Nanobody variants against a DUF3617 domain-containing protein

The target was a DUF3617 domain-containing protein from Sulfitobacter, possibly a single domain of it.

Target sequence: MRALWVLILLPSFALAGPYDGRYRPDVDVSADWDCTTIGQDGGAIAIANGAFFGVESRCALQNETAVRDMDATLFDLVCSGEGEAWQRRVMVMKTQSGIAMIENGGTVMRLRRCE

Starting nanobody, numbered sequentially along the chain: EVQLVESGGGLVQAGGSLRLSCAASGFTSSSSTMGWYRQAPGKQRVVVASIYGKRVTYYSNSVKGRFTISRDNAKNTVYLQMNSLKPEDTAVYYCAKSSFFFWTLDEENVDYWGQGTQVTVSS

Computed backbone of the complex, before any changes:
């Protein structure tokens, strides 16, 4: 009897990254965001599939470096949106309510996880 | 190229109102934080208000409750409605844009500045 070894080629699913999820800005005026419509104002901000999705913008998360002994990772954000391209290096850190994004120079943006 | 053009400045009596406009060209993006700085004579330029998207706003404590920032993506324009103006609001007002989204603008993260528009509030 010959055992037929079937090599199952699964579609390439990106493993869920530690920051994957849907978010809203952690401010009172964004409390009524729908948390469903990714990439739209009043919808959701998301991290998924190696990308950060802002309002009508997208950034590839590249050149990651884990921060030793912290729940944080440095990324290059390689971004485009509505005819503009830019890039920044940021630290993404888990918080109790979501994530913080920290830019060189100390600017911090807090995002609250959608449920 | 990206350009920011302010308008709507002028002379107004204390207690009055003005509406500043910042017309943007070379991009159309609600993905950027845009906002207003002001510089009074002999002072450093300081943030007044910022907006990300249509509703994610920041105001300095000195203007909160009196000023309202908004944007119209169809016109690619950001507005600053200034009510209950005081003599200490006298400054050159600058439109500013960052390519990275923050609801607060740090000056070091501003990629583009307008040329400024003068607001003078007389007592």
């Amino acid at each position: 009897m010959r055992a037929l070894w079937v090599l199952i080629l699964l579609p390439s699913f990106a493993l869920a990254g530690p920051y994957d999820g849907r978010y809203r800005p952690d401010v009172d005026v964004s409390a009524d965001w729908d948390c469903t419509t990714i990439g739209q104002d009043g919808g959701a901000i998301a991290i998924a599939n190696g990308a950060f999705f802002g309002v009508e913008s997208r950034c590839a998360l590249q050149n990651e470096t884990a921060v030793r002994d912290m729940d944080a990772t440095l990324f290059d954000l390689v971004c485009s949106g509505e005819g503009e391209a830019w890039q920044r290096r940021v630290m993404v850190m888990k918080t109790q309510s979501g994530i913080a994004m920290i830019e060189n120079g100390g600017t911090v943006m807090r995002l609250r996880r959608c449920e | 190229e990206v350009q920011l053009v302010e308008s709507g400045g002028g002379l107004v009596q204390a207690g009055g109102s003005l509406r500043l406009s910042c017309a943007a060209s070379g991009f159309t993006s609600s993905s950027s934080t845009m906002g207003w700085y002001r510089q009074a004579p002999g002072k450093q330029r300081v943030v007044v208000a910022s907006i990300y998207g249509k509703r994610v706003t920041y105001y300095s404590n000195s203007v909160k409750g009196r000023f309202t920032i908004s944007r119209d993506n169809a016109k690619n324009t950001v507005y600053l409605q200034m009510n209950s103006l005081k003599p200490e609001d006298t400054a050159v007002y600058y439109c500013a844009k960052s390519s990275f989204f923050f609801w607060t603008l740090d000056e070091e993260n501003v990629d583009y500045w307008g040329q400024g528009t003068q607001v003078t509030v007389s007592s």

All structures were computed rather than measured, so every effect on binding should be read as a prediction.

What Thr57→Leu did to predicted binding was weaken it. In the starting design, Thr57 of the binder's CDR2 only grazed target Val29. The leucine variant could not be placed reliably on the target, so its contacts offered no explanation. The starting design remained the baseline.

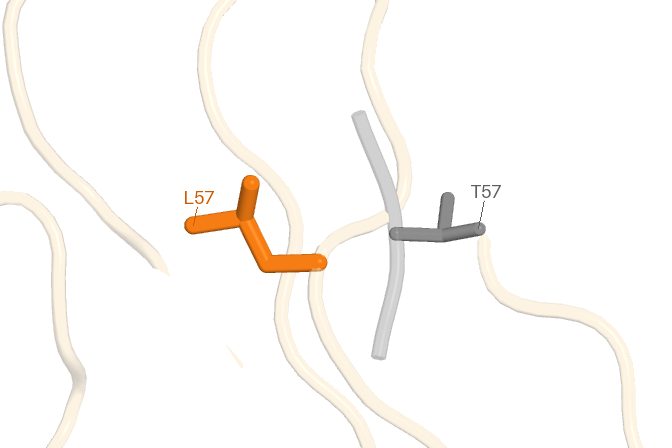
Thr57→Leu overlaid on the earlier pose, with the old side chain gray and the new one orange; target residues, blue in other close-ups, were too distant to draw. These views use one predicted model apiece and draw its polar contacts as dashes; the text goes by what most predictions agree on, which may be fewer bonds.

With Asp106→Asn in CDR3, the binder was predicted to engage the target more readily. The aspartate had hydrogen-bonded to and rested against target Thr107, whereas the asparagine lay against target Gly105 and bonded to its backbone. Binder Asn109 also gained a hydrogen bond and packing with target Glu103. Removing a negative charge may have eased the loop's approach to that glutamate. This variant became the baseline.

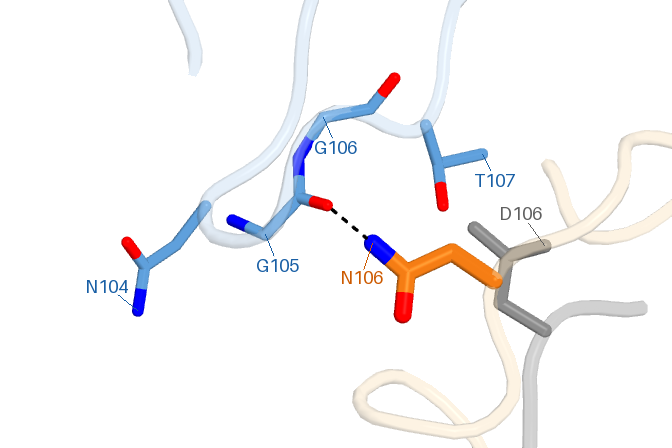
Asp106→Asn with target Asn104, Gly105, Gly106 and Thr107.

Computed against the baseline, Ser99→His/Phe100→Gly was positive for binding. In CDR3, His99 kept the serine's packing against target Trp86, added Glu84 and made a backbone hydrogen bond to Arg88 instead of Trp86. Glycine gave up the phenylalanine's contacts with target Leu77, Arg88, Val90, Met101 and Glu103, but binder Phe101 now reached Leu77. The loop may have settled better with less bulk, although neither mutation was tested alone. Both were carried forward.

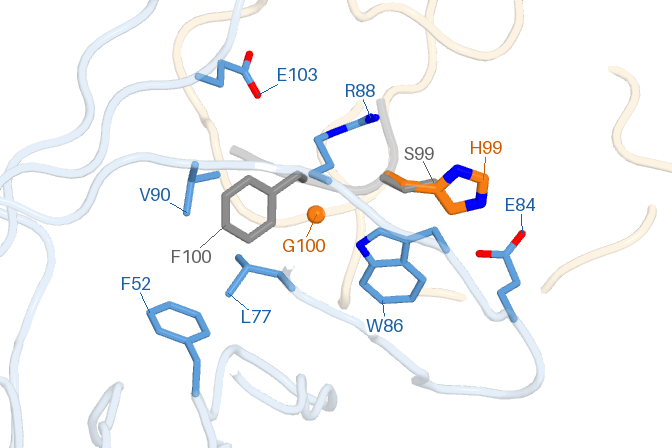
Ser99→His/Phe100→Gly with target Leu77, Glu84, Trp86, Arg88 and Val90.

The modelled effect of Val56→Phe/Trp103→Thr was to weaken binding. Phe56 in CDR2 retained target Pro25 and added Met109, and binder Leu105 gained contact with target Thr107. In CDR3, however, Trp103 had covered target Pro25, Val27, Met109 and Leu111, and threonine reached only Met109. Uncovering this hydrophobic patch probably outweighed the gains, and the pair was dropped.

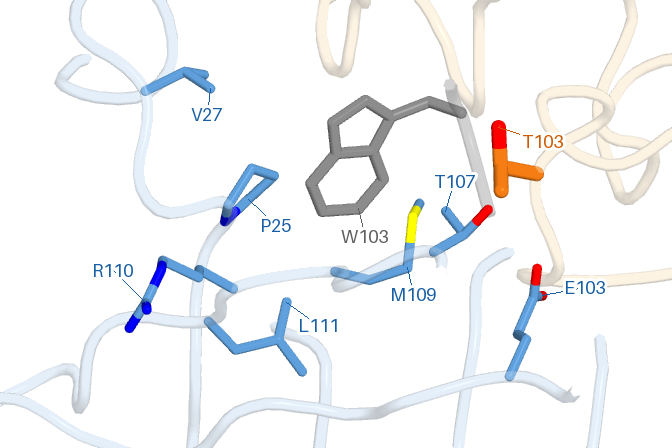
Trp103→Thr with target Pro25, Val27, Met109 and Leu111.

Carrying Ser30→Arg in CDR1, the binder was expected to bind about as before. Arginine preserved the backbone hydrogen bond to target Glu82 and replaced the serine's side-chain bond with salt bridges to Glu56 and Glu82. The cost of ordering and desolvating a long, charged side chain may have cancelled their benefit. Ser30 was retained.

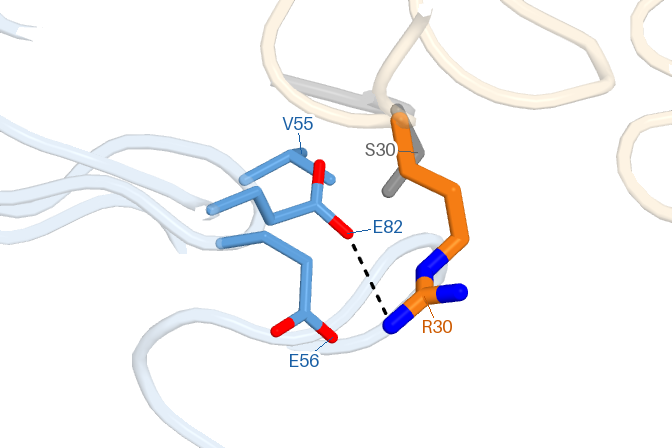
Ser30→Arg with target Val55, Glu56 and Glu82.

Relative to the baseline, His99→Arg/Trp103→Phe/Asn109→Asp was strongly negative for predicted binding. Arg99 formed a salt bridge with target Glu84, and Asp109 formed one with target Arg88. Yet Asp109 also put a negative charge beside target Glu103, to which the asparagine had hydrogen-bonded, and Phe103 kept only Met109 of the tryptophan's target contacts. Repulsion and lost packing were both plausible causes. None of these CDR3 mutations was kept.

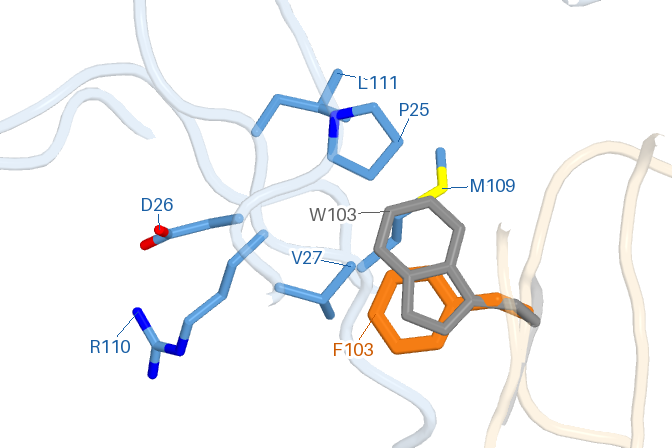
Trp103→Phe with target Pro25, Val27, Met109 and Leu111.

What Lys54→Ser/Val56→Ile/His99→Phe did to computed binding was strengthen it. Ser54 in CDR2 added a side-chain hydrogen bond to target Asp41 alongside the existing backbone bond. Ile56 extended the valine's contact with target Pro25 to Val27 and Trp33, a nonpolar surface likely to suit its extra carbon. Phe99 lay against target Glu84 and Trp86 as histidine had, but lacked the backbone bond to Arg88. All three entered the baseline.

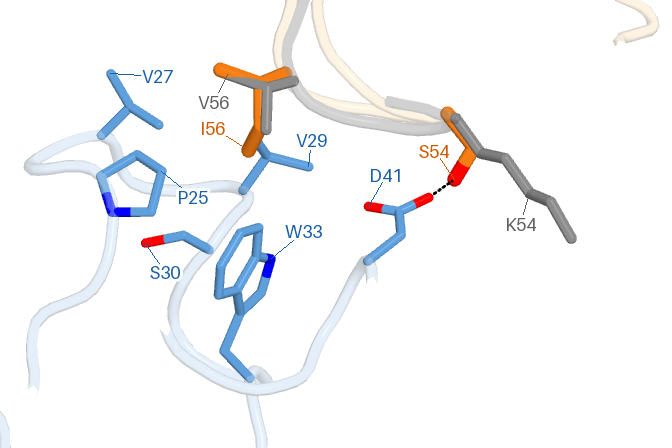
Lys54→Ser/Val56→Ile with target Pro25, Val27, Trp33 and Asp41.

With Ile56→Val/Thr104→Tyr/Asn109→Asp, the binder was predicted to bind less readily. Valine lost target Val27, and Tyr104 in CDR3 only brushed target Thr107, against which threonine had packed. Asp109 found hydrogen bonds to target Gly105 and Thr107 but again sat near the like-charged Glu103. Binder Phe102 also lost target Val90 and Ile102. Any of these changes could have contributed, and the baseline stood.

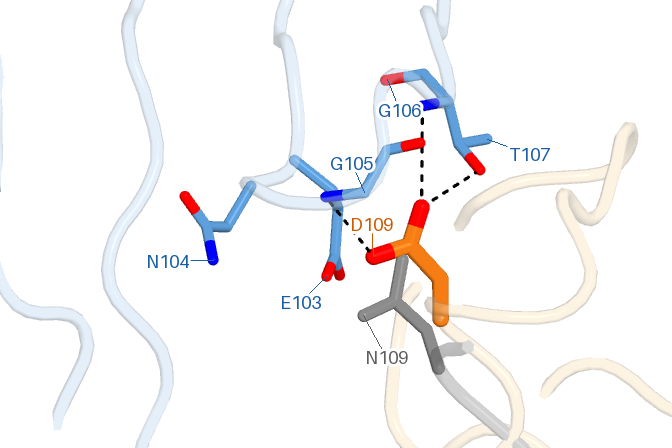
Asn109→Asp with target Glu103, Asn104, Gly105 and Thr107.

The computed outcome of Phe99→His against the baseline was essentially flat. Both rings rested on target Glu84 and Trp86, and the histidine's added hydrogen bond to Glu84 brought no clear advantage. This suggested that the earlier gain from Lys54→Ser/Val56→Ile/His99→Phe owed more to its CDR2 mutations. Phe99 stayed.

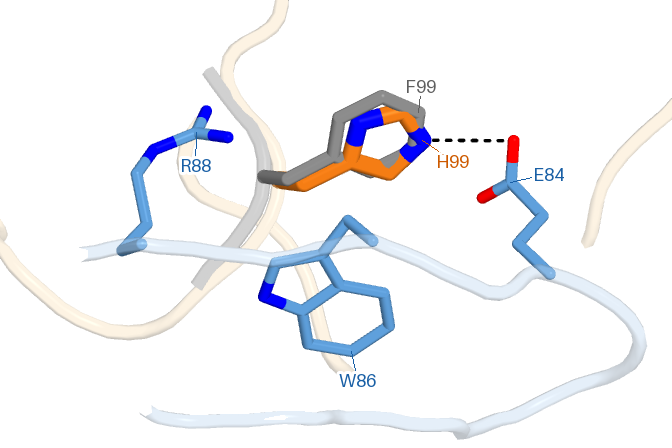
Phe99→His with target Glu84, Trp86 and Arg88.

The predicted effect of Thr33→Ala in CDR1 was to weaken binding greatly. Neither residue made a persistent target contact, so direct interactions did not explain the result. Binder Phe102 lost target Ile102 and binder Trp103 lost target Leu111, hinting that the threonine helped support the shape of CDR3. Thr33 was kept.

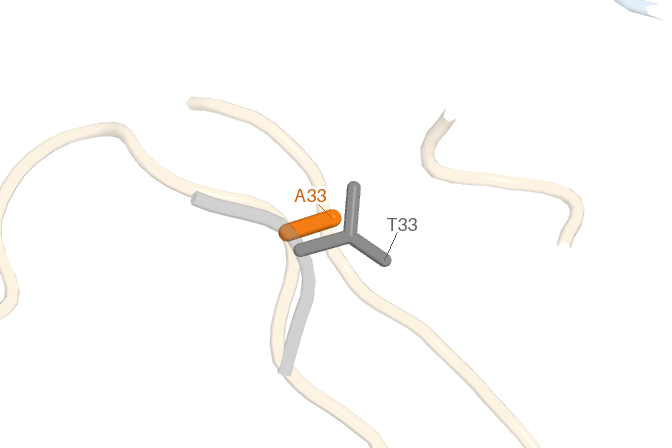
Thr33→Ala, with no target residue near enough to draw.

Bearing Gly53→Tyr/Phe102→Asn/Leu105→Ser, the binder was expected to bind far less readily. Phe102 in CDR3 had nestled among target Val90, Met101, Ile102, Glu103, Thr107 and Met109, whereas the small, polar asparagine merely skimmed Glu103 and Thr107. Ser105 lost the leucine's marginal contact with target Thr107. Tyr53 in CDR2 reached target Pro25, Trp33, Ile45 and Val55, but binder Tyr52 lost Val55 and binder Ile56 lost Trp33. Reduced hydrophobic burial and crowding in CDR2 may both have mattered. The variant was discarded.

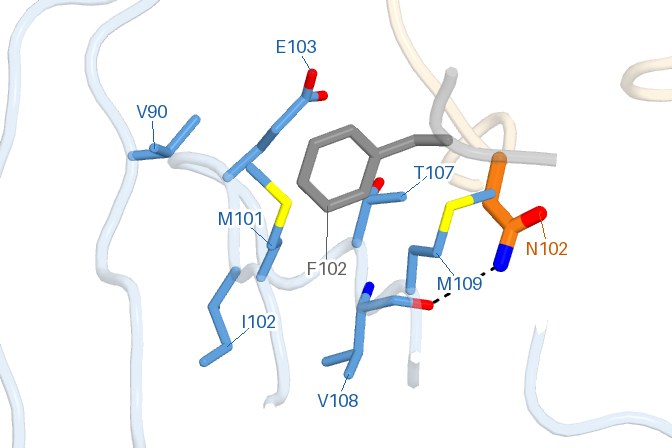
Phe102→Asn with target Val90, Met101, Ile102, Glu103, Thr107 and Met109.

Modelled against the baseline, Ser31→Asp/Tyr52→Lys/Phe101→Met was strongly negative for binding. Ser31 in CDR1 had contacted target Glu56 and hydrogen-bonded to Glu82; aspartate, perhaps repelled by these acids, touched only Val55. Lys52 lost the tyrosine's packing and hydrogen bond with target Val55, and binder Ser54 lost its bonds to target Asp41. The new methionine kept the phenylalanine's contacts with target Phe52, Leu77 and Met109, but not with target Met101. The damage could not be assigned to one mutation, and none was retained.

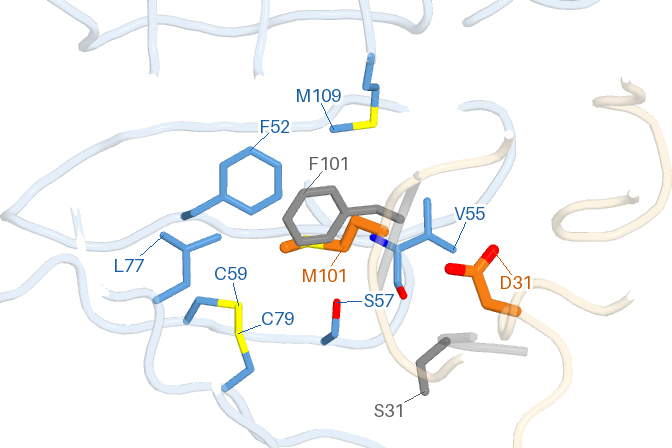
Ser31→Asp/Phe101→Met with target Phe52, Val55, Leu77 and Met109.

What Thr104→Glu did to predicted binding was strengthen it. Both residues lay against target Thr107, and binder Lys97 lost its salt bridge to target Glu84, so the contacts did not account for the improvement. Glu104 joined the baseline.

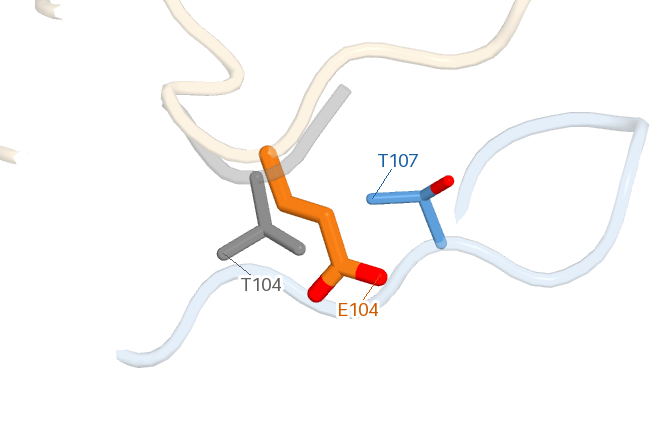
Thr104→Glu with target Thr107.

With Gly100→Trp/Asn109→His, the modelled binder bound the target far less readily. Where glycine had scarcely met target Trp86, tryptophan packed against Leu77, Trp86, Arg88 and Val90 and hydrogen-bonded to Glu103. His109 engaged target Arg88 and Glu103, as asparagine had. However, binder Phe102 lost target Val90 and Ile102, and binder Arg55 lost its bond to the backbone of target Val29. Bulk at position 100 may have displaced more valuable contacts, although the histidine could also have contributed. Neither mutation was adopted.

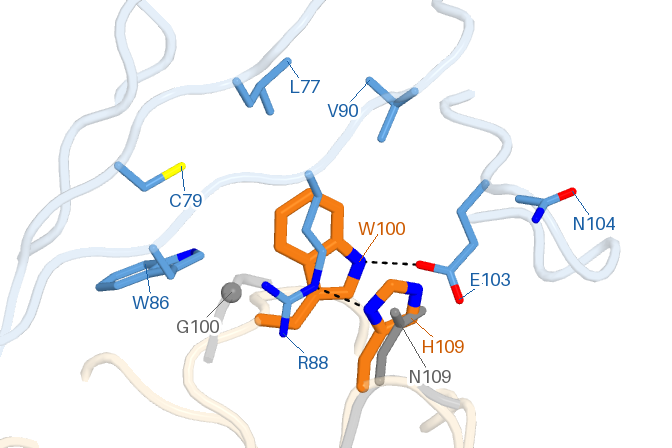
Gly100→Trp/Asn109→His with target Leu77, Trp86, Arg88, Val90 and Glu103.

Compared with the baseline, Thr28→Tyr/Arg55→Phe/Phe101→Met was negative for computed binding. Tyr28 in CDR1 lost the threonine's faint contact with target Glu82. Phe55 in CDR2 could supply neither the arginine's salt bridge to target Asp32 nor its bond to the Val29 backbone. The methionine gained target Ile45 but gave up target Leu77 and Met101. New contacts from binder Phe27 and Lys97 to target Glu84 apparently did not compensate, and the baseline was unchanged.

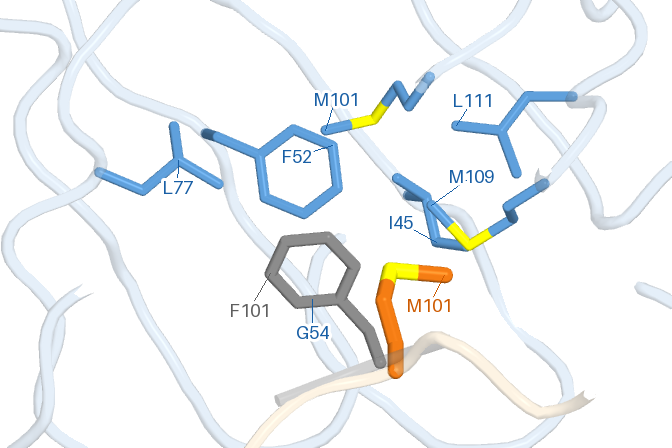
Phe101→Met with target Ile45, Phe52, Leu77, Met101 and Met109.

The expected effect of Ser29→Phe in CDR1 was to weaken binding sharply. The serine's backbone had hydrogen-bonded to target Glu82, while phenylalanine held no lasting contact. Binder Thr28, Ser30 and Phe101 gained contacts, but binder Phe102 lost target Ile102 and binder Glu104 lost target Thr107. The large ring may therefore have shifted how the loops sat on the target. Ser29 was retained.

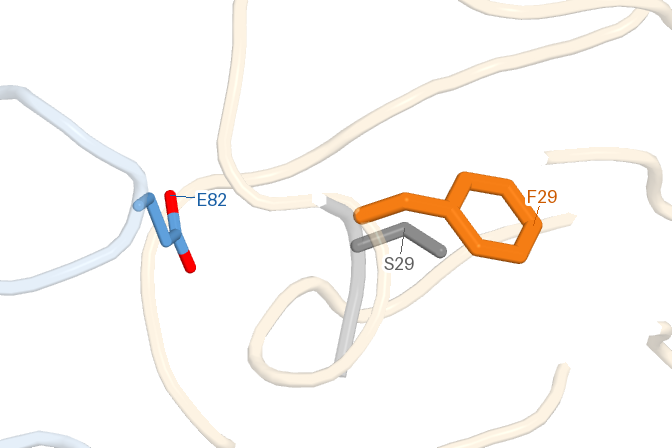
Ser29→Phe with target Glu82.

The best design overall carried Lys54→Ser/Val56→Ile/Ser99→Phe/Phe100→Gly/Thr104→Glu/Asp106→Asn. It was predicted to bind far better than the starting nanobody, and its interface was modelled with confidence.

Final sequence: EVQLVESGGGLVQAGGSLRLSCAASGFTSSSSTMGWYRQAPGKQRVVVASIYGSRITYYSNSVKGRFTISRDNAKNTVYLQMNSLKPEDTAVYYCAKSFGFFWELNEENVDYWGQGTQVTVSS

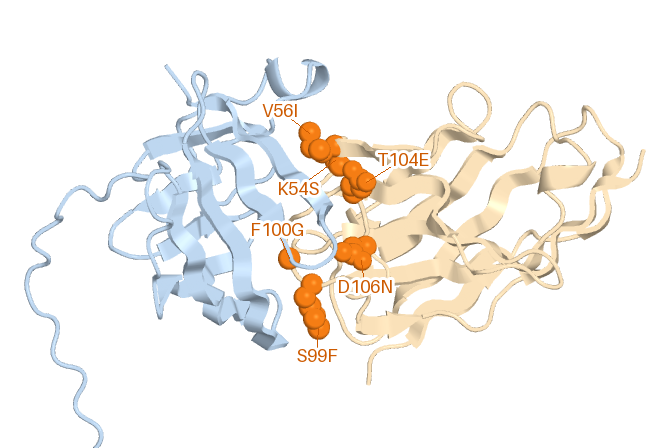
The final complex, with the target pale blue, the binder pale orange and side chains that differ from the start as orange spheres.

The predictions favored an aromatic CDR3 core over the target's hydrophobic surface: binder Phe101 against target Phe52 and Leu77, binder Phe102 against target Val90 and Ile102, and binder Trp103 against target Pro25, Val27 and Leu111, with all three meeting target Met109. Elsewhere in CDR3, they favored either phenylalanine or histidine at 99, glycine at 100, glutamate at 104 and neutral asparagines at 106 and 109. In CDR2, the preferred set was Tyr52, Ser54, Arg55 and Ile56, facing target Val55, Asp41, Asp32 and the nonpolar patch around Pro25, respectively. In CDR1, it was small, polar serines at 29 to 31 beside target Glu82, together with Thr33.

The predictions disfavored leucine at binder position 57, phenylalanine at 29 and alanine at 33, each tested alone. Combined mutations also argued, less directly, against shrinking the aromatics at 101 to 103, adding bulk at 53 or 100, replacing Tyr52 or Arg55, and placing aspartate at 31 or 109 near target glutamates. Added salt bridges did not by themselves improve predicted binding.